# Editing a nanobody against Apibacter muscae acyl-CoA thioesterase

This site on the acyl-CoA thioesterase from Apibacter muscae mixes leucines and isoleucines with lysines, acidic residues and polar loops. A binder has to cover the greasy side chains without leaving their polar neighbours cut off from water and short of hydrogen-bond partners. All structures and rankings here come from computation, and no affinity has been measured.

Target sequence: MNSSIFQLEMKVRDYECDAQGIVNNANYQHYYEVARHEFLEKEGLNFYELHTQGTDLVLISIFVKYITSLQGGNQFICTIESLEKQGIRYFFNQKIIRKSDLKLCSEARAEVVSVVKGKVSIPKILDDSFSKYL

Starting nanobody: EVQLVESGGGLVQPGGSLRLSCAASGGGLSFYRLGWFRQAPGKEREFVAAIILGFGLTAYADSVKGRFTISADNSKNTAYLQMNSLKPEDTAVYYCAKDTDSGSYDWGQGTLVTVSS

Folding the sequences together gives this model.
């Protein structure tokens, strides 16, 4: 049985690195965000379409641990390992794994809420889509 | 604490095969990211192969690609390295390793592989 709910292969781009060729820590949040958006797309939840219909997914917090540095040219896999629900909040537990040797490079826990027409609310379509992962 | 014990090393002729095993005590394959490394005399420890059970992902060093195969059997708490077409330059102590969330590896004790005619 698989142990993660989503994987996305990505590659470090030159402009994401500092002068030493190491990925700047800020870019890890972008990698994690791209993976969450692609996961939503896979589940039939287009982020932009939700927004135009009055539903916004808002990142409340993200905790990122930087374990092993990514360098320019590295290919990696950004995962969603699990999804948790605590009241009106969803937590995405994610990792970044270097493809060449499968070394764990980073892990993150992203706290997300939905806002419907200016109020924190969970529309049924989100609950239905995520329920199989809870 | 998970303990890793390697076995299956020995003396083999060039072109021969060996299968290394890494047995984990203390539970199922809780070591999410398992790898094999090797260290030849006078050289630094180098990556050989890795597997992430559950993702169906494997990785190999270029020097062993096509000759070595990493696998795992969760029911036996054991990971394997099948080594085929062995060469003298494959002579080394082979270590099983579990990648941790701290950036380090938990290492086994090592098993010696000697490839010599």
């Amino acid at each position: 049985m698989n142990s993660s709910i989503f994987q996305l292969e990505m590659k470090v781009r030159d402009y994401e690195c500092d002068a030493q060729g190491i990925v700047n820590n800020a870019n890890y949040q972008h990698y994690y965000e791209v993976a969450r958006h692609e996961f939503l797309e896979k589940e039939g939840l287009n982020f932009y379409e939700l927004h135009t219909q009055g539903t916004d997914l808002v990142l409340i917090s993200i905790f990122v641990k930087y374990i092993t540095s990514l360098q320019g040219g590295n290919q990696f896999i950004c995962t969603i390992e699990s999804l948790e629900k605590q009241g009106i909040r969803y937590f995405f537990n994610q990792k970044i794994i270097r493809k060449s040797d499968l070394k764990l490079c980073s892990e993150a826990r992203a706290e997300v809420v939905s806002v419907v027409k200016g109020k924190v609310s969970i529309p049924k379509i989100l609950d239905d889509s995520f329920s199989k992962y809870l | 604490e998970v303990q890793l014990v390697e076995s299956g090393g020995g003396l083999v002729q060039p072109g021969g095969s060996l299968r290394l095993s890494c047995a984990a005590s203390g539970g199922g394959l809780s070591f999410y990211r398992l790898g094999w490394f090797r260290q030849a005399p006078g050289k630094e420890r180098e990556f050989v192969a890795a597997i992430i059970l559950g993702f169906g992902l494997t990785a190999y060093a270029d020097s062993v690609k096509g000759r070595f195969t990493i696998s795992a059997d969760n029911s036996k708490n054991t990971a394997y390295l099948q080594m085929n077409s062995l060469k003298p330059e494959d002579t080394a102590v082979y270590y099983c390793a579990k990648d941790t969330d701290s950036g380090s590896y938990d290492w086994g004790q090592g098993t010696l592989v000697t490839v010599s005619s």

Numbering runs sequentially along each chain rather than following an antibody scheme. Edits always refer to the binder, and each variant is compared with the baseline, the best design up to that point.

At the start, binder A50, I52, L57 and A59 in CDR2 surround target L102, while framework F47 rests against target D101. CDR3 reaches target K103 and L104.

## Y32K and F55L

Together, Y32K and F55L are predicted to be harmless, and the starting design stays the baseline. In CDR2, F55 lies across target S4, Q7, T79 and E81, whereas the smaller leucine reaches only S4. CDR1 position 32 has no consistent contact as either residue. Binder D101 also loses its backbone hydrogen bond to target K65, so the contacts alone would not suggest a tie.

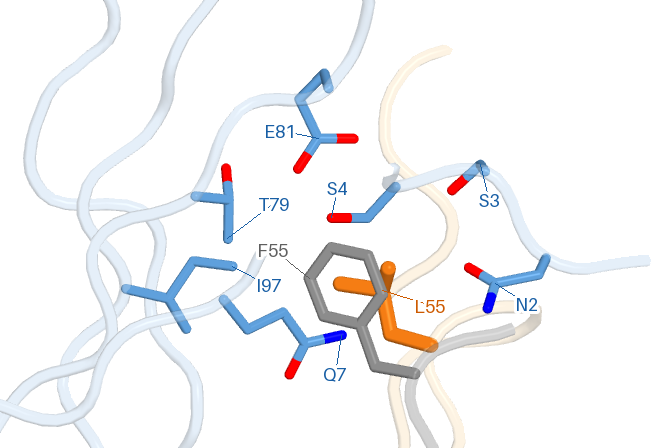
F55L near target S4, Q7, T79 and E81, with the old side chain gray, the new one orange and target residues blue. Each close-up shows one of several predicted models, with close polar atoms joined by dashes; the text counts only contacts that most of the models share.

## F55M and D99Y

The variant with F55M and D99Y ranks better. Flexible M55 settles against target Q7 and I97. In CDR3, D99 gives up a salt bridge to target K103 and a hydrogen bond to the L104 backbone. The tyrosine instead lies against target L102 and K103 and hydrogen-bonds to the target D101 backbone. Covering nonpolar surface may be worth more here than the ion pair, though neither edit is isolated. Both carry forward.

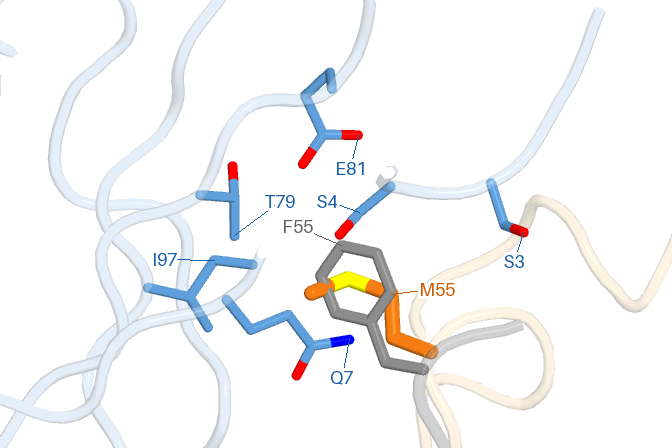
F55M beside target S4, Q7, E81 and I97.

## M55Y and S102Y

Predicted affinity decreases with M55Y and S102Y. Y55 keeps target Q7 and I97, adds S3 and S4, and hydrogen-bonds to E81. CDR3 position 102 only grazes target I67 as either serine or tyrosine. These contacts don't explain the drop, although a bulky residue at 102 could disturb the loop.

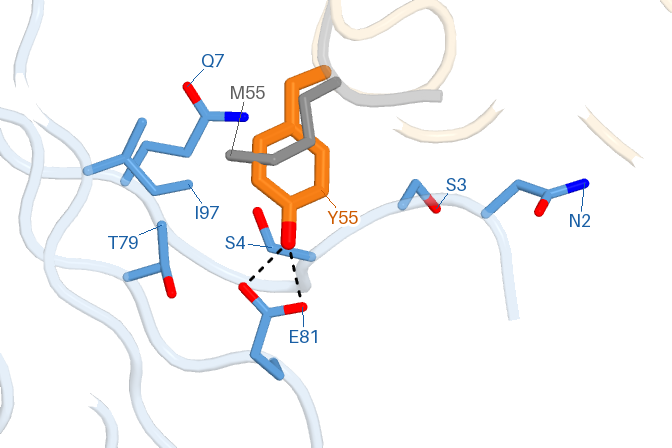
M55Y among target S3, S4, Q7, E81 and I97.

## G54K and D101L

Combining G54K with D101L ranks far worse, and the model cannot place the binder reliably. In the baseline, CDR2 G54 brushes target S3, and CDR3 D101 lightly touches target I67 and L104. Glycine allows backbone angles that other residues resist, so the cost may lie in loop shape, but either edit could be responsible.

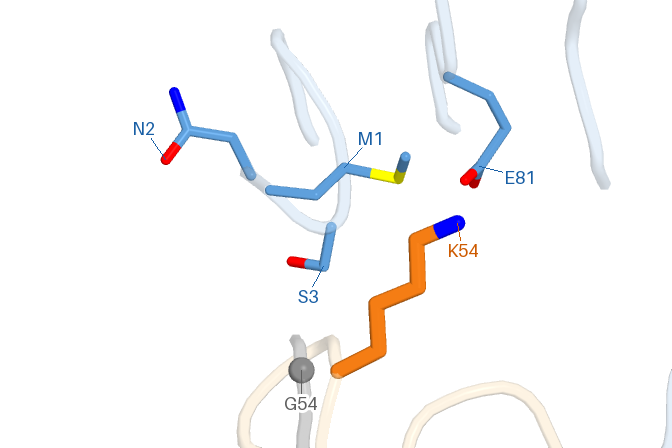
G54K near target M1, N2, S3 and E81.

## A50N and M55H

A50N with M55H is predicted to be very harmful, leaving no dependable binding geometry. Binder A50 normally sits against target L102, where a larger, polar asparagine plausibly fits badly. Histidine also replaces the methionine that meets target Q7 and I97, so the blame cannot be assigned.

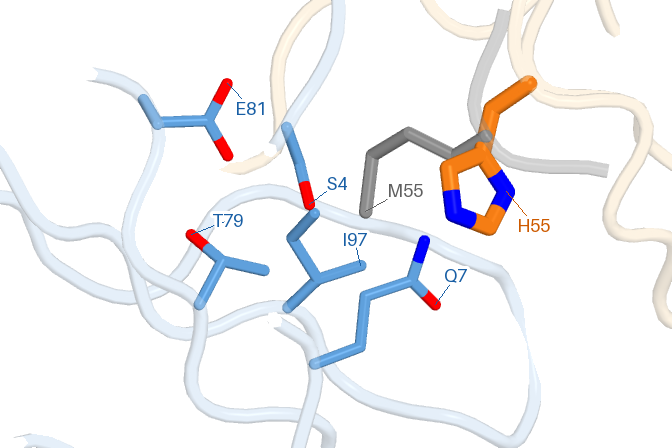
M55H overlaid on the baseline pose, near target Q7, E81 and I97.

## T58V and Y99L

This variant, T58V plus Y99L, ranks lower. CDR2 position 58 skims target L102 before and after. Leucine at 99 touches target K103 and L104 but loses L102, and it has no hydroxyl for the target D101 backbone. That is the clearer change, and it suggests that hydrophobicity alone does not replace tyrosine.

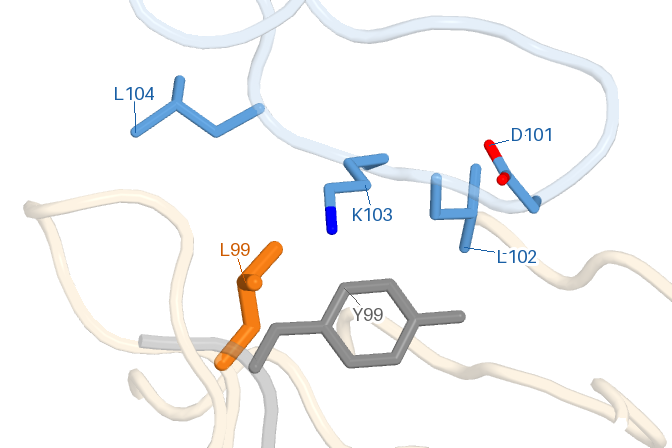
Y99L beside target D101, L102, K103 and L104.

## F31L and Y105L

Swapping in leucines through F31L and Y105L is predicted to be harmful. In the baseline, CDR1 F31 rests on target N2 and CDR3 Y105 hydrogen-bonds to target K103. Neither leucine keeps a consistent contact, perhaps for lack of reach. The backbone hydrogen bond from binder G103 to target K103 disappears too.

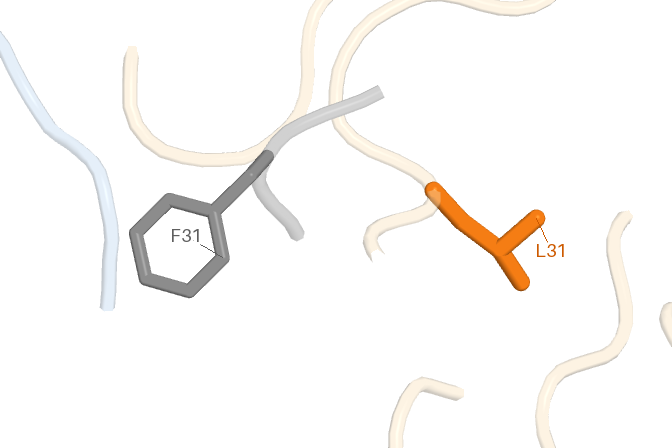
F31L with the old binder overlaid on the new pose, where no target residue is near enough to draw.

## G54N and Y99K

With G54N and Y99K, predicted affinity decreases sharply and the docking becomes uncertain. Lysine removes the ring that lies on target L102 and K103, and could bring a positive charge near that target lysine. Asparagine replaces the CDR2 glycine next to target S3. Either is a plausible cause.

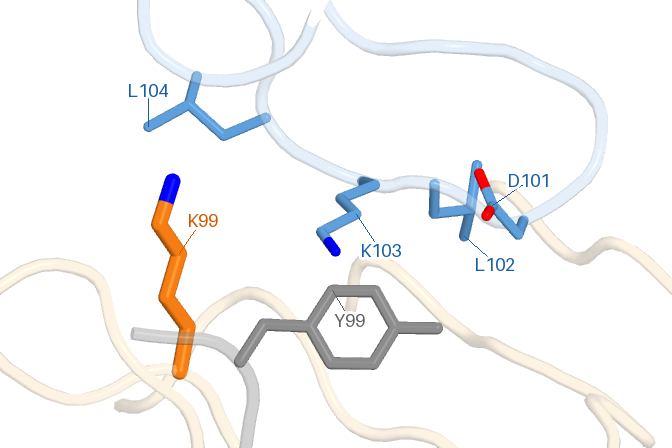
Y99K overlaid on the baseline pose, next to target D101, L102, K103 and L104.

## T58G and G103L

T58G and G103L together rank much lower. In CDR3, leucine at 103 reaches target I67, but the backbone hydrogen bond to target K103 is gone. G58 loses its slight contact with target L102. Binder I52 and M55 leave target I97, and binder L57 leaves L102. New polar links, from binder R33 to the target L102 backbone and from binder D101 to target K95, apparently cannot make up for the loosened hydrophobic contacts.

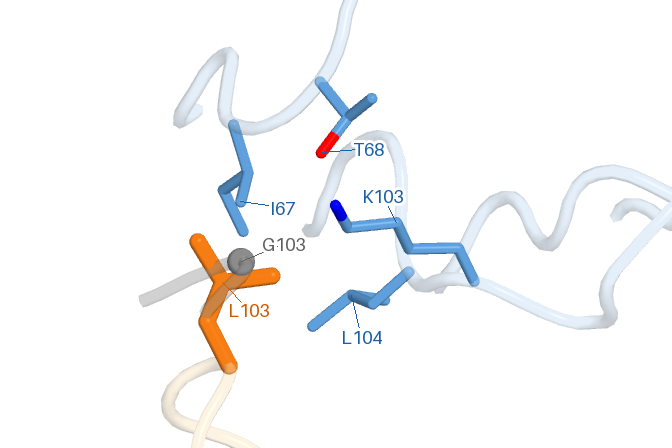
G103L near target I67, T68, K103 and L104.

## M55Q and Y99T

The pairing of M55Q and Y99T ranks worse. Q55 hydrogen-bonds to target E81 but gives up methionine's contacts with Q7 and I97. The short T99 no longer engages the target D101–K103 stretch. One reading is that the new hydrogen bond does not repay the lost surface.

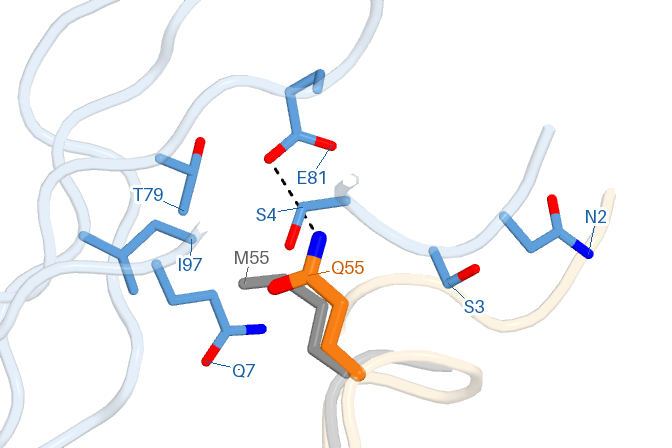
M55Q beside target Q7, E81 and I97.

## M55Y and G103N

Predicted affinity increases greatly with M55Y and G103N, and both edits join the baseline. Y55 lies against target S3, S4 and E81, hydrogen-bonds to E81, and reaches Q7 through a backbone hydrogen bond. N103 fits against target K103 and L104, with hydrogen bonds to T68 and the L104 backbone. Both side chains offer polar groups to a polar part of the site.

Binder F31 now covers target K95, I97 and L104, and binder R33 no longer sits near the like charge of K95. Binder L57 and Y99 do lose contact with target L102. Because M55Y ranks worse alongside S102Y, its partner edit matters, but no variant tests G103N alone.

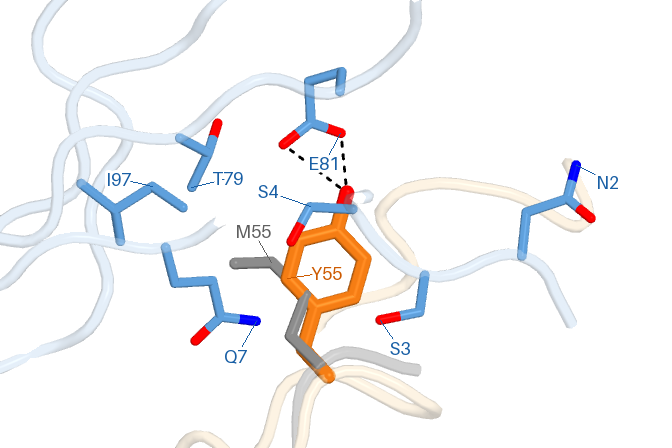
M55Y among target S3, S4, Q7 and E81.

## R33Y and T58W

Introducing R33Y and T58W ranks far lower. In CDR1, R33 hydrogen-bonds to the target L102 backbone, whereas tyrosine merely leans on that residue. W58 hardly touches the target despite its bulk. Binder Y55, L57 and Y99 gain nonpolar contacts, but binder F31 leaves target K95, I97 and L104, which may be the greater loss.

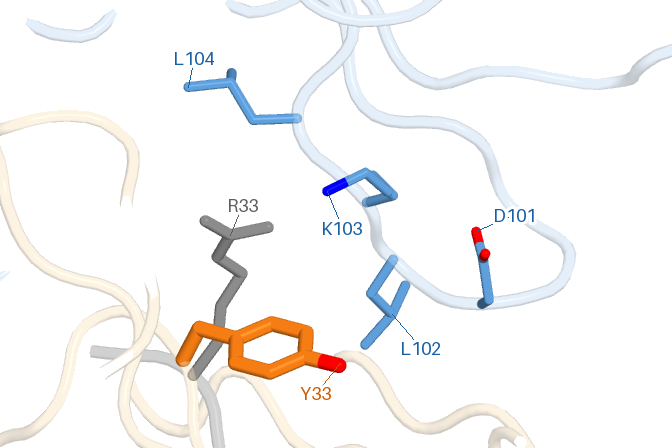
R33Y near target D101, L102, K103 and L104.

## L53I and A59P

L53I and A59P are predicted to be strongly harmful as a pair, and no trustworthy complex emerges. In the baseline, binder L53 touches target M1 and binder A59 sits against target D101 and L102. Isoleucine branches closer to the backbone, while proline restricts it and removes an amide hydrogen. Either could distort CDR2.

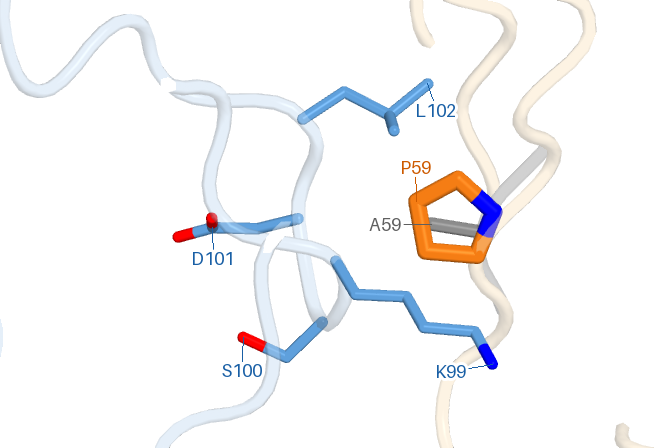
A59P overlaid on the baseline pose, near target K99, S100, D101 and L102.

## R33V and N103I

A large decrease in predicted affinity follows R33V and N103I. Valine touches target L102 but loses the hydrogen bond to its backbone. Isoleucine cannot reproduce asparagine's bonds to target T68 and L104, and finds no stable contact. Binder G54 also loses its backbone bond to target S3. A new backbone pairing between binder T100 and target L104 seems insufficient compensation.

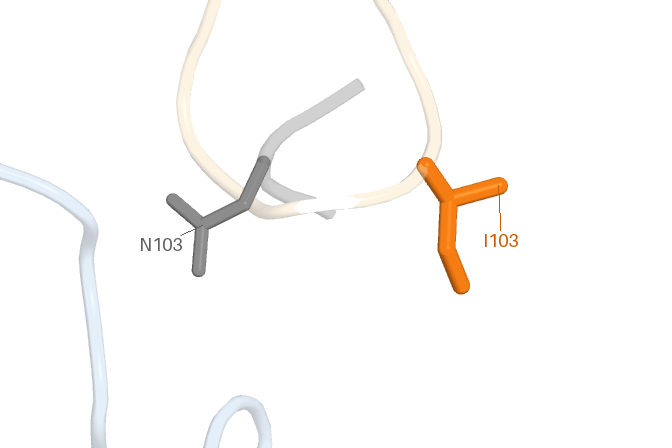
N103I with the old binder overlaid on the new pose, where no target residue lies within drawing range.

## L29V and Y55F

The variant carrying L29V and Y55F ranks much worse. Without the hydroxyl, F55 loses the bond to target E81 and touches only Q7. In CDR1, V29 loses the backbone pairing that L29 makes with target N2. Binder F31 leaves its patch, while binder Y32 picks up target E81 and I97. Two conservative edits thus appear to rearrange CDR1, so the hydroxyl may not be the whole story.

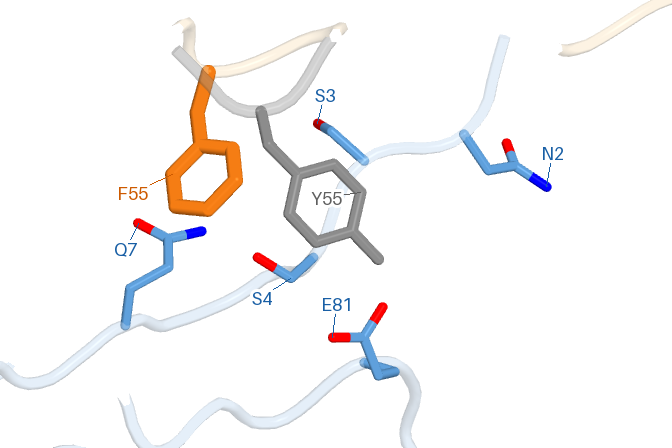
Y55F beside target S3, S4, Q7 and E81.

## Y32R and S102G

Y32R combined with S102G is predicted to be very harmful. Binder Y32 now rests on target M1, whereas arginine only brushes N2. Position 102 remains marginal against target I67, though glycine may loosen CDR3. Binder F31 again loses target K95, I97 and L104, suggesting that its placement depends on the surrounding loops.

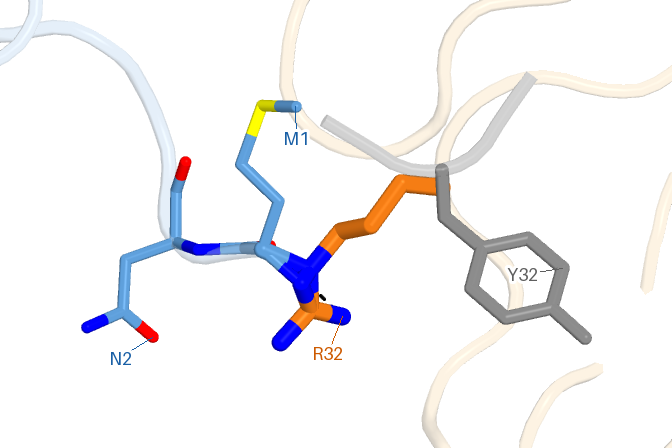
Y32R near target M1 and N2.

## Y55Q and D101Q

With Y55Q and D101Q, the design ranks lower. Q55 preserves the hydrogen bonds to target Q7 and E81 but loses the ring's contact with S3, S4 and E81. Binder position 101 stays peripheral, and binder F31 shifts from its patch to target N2. Hydrogen bonding at 55 may therefore need a ring to go with it.

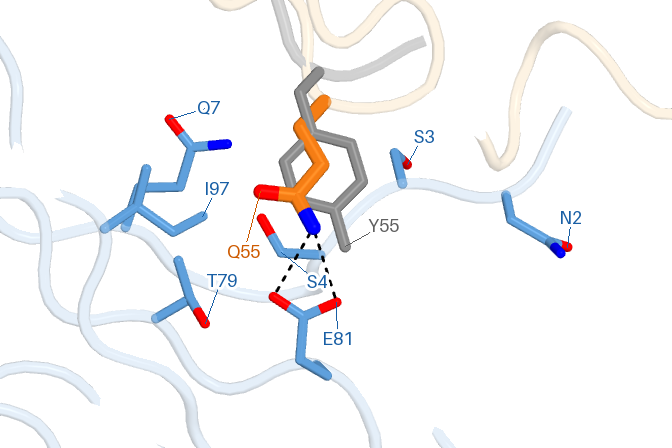
Y55Q among target S3, S4, Q7 and E81.

## R33Q and G54D

R33Q plus G54D ranks far worse. Glutamine keeps the hydrogen bond to the target L102 backbone, so losing that bond cannot be the cause. D54 loses glycine's backbone bond to target S3 and only skims M1, N2 and S3. Binder F31 comes off its patch as well. Glycine's flexibility may matter, as may arginine's length or charge.

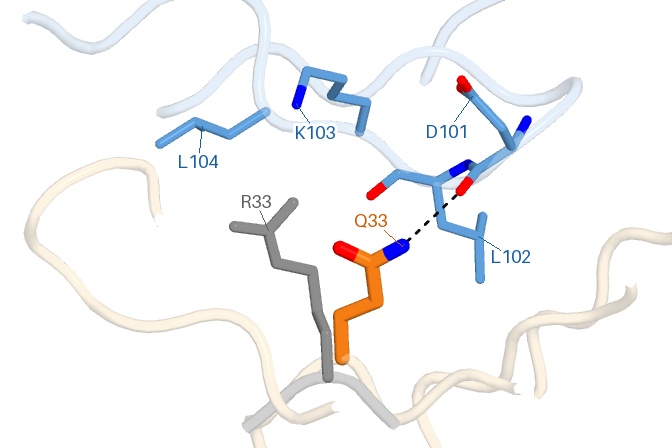
R33Q next to target D101, L102, K103 and L104.

## The best design and what the target wants

The best design carries F55Y, D99Y and G103N relative to the start. It ranks far better than the starting nanobody, and its interface is modelled with confidence.

Final sequence: EVQLVESGGGLVQPGGSLRLSCAASGGGLSFYRLGWFRQAPGKEREFVAAIILGYGLTAYADSVKGRFTISADNSKNTAYLQMNSLKPEDTAVYYCAKYTDSNSYDWGQGTLVTVSS

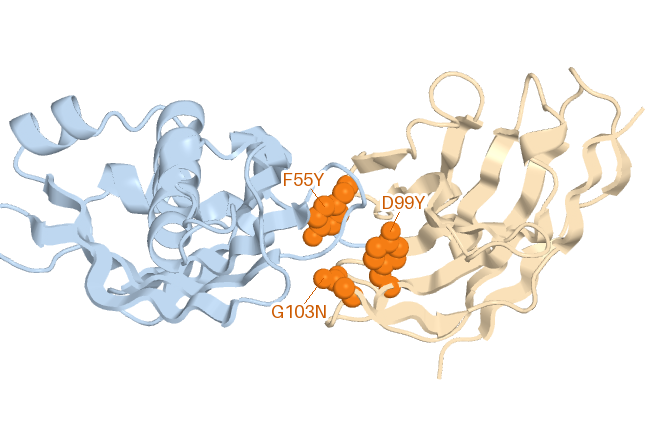
The whole final complex, with the target pale blue, the binder pale orange and side chains that differ from the start as orange spheres.

The predictions favor covering the target's hydrophobic residues while satisfying the polar groups beside them. Binder A50, I52 and A59 provide compact nonpolar contact with target L102, and binder L57 meets target Q7 and I77. The ring of binder F31 covers target K95, I97 and L104, an arrangement lost in several lower-ranking variants.

At the polar edges, the favored binder residues are tyrosine at 55 for target S3, S4 and E81, tyrosine at 99 for target D101 and K103, and asparagine at 103 for target T68 and the L104 backbone. Binder L29, Y32, L53 and G54 hold the target's N-terminus, and binder R33 bonds to the L102 backbone.

Since edits come in pairs, the cautions are inferences. The predictions favor keeping G54 and R33, and avoiding aliphatic side chains at 103, leucine, threonine or lysine at 99, and asparagine at 50 or proline at 59 beside target L102. They also argue against assuming a residue is free to change because it hardly touches the target: every variant altering binder 58, 101 or 102 ranks lower.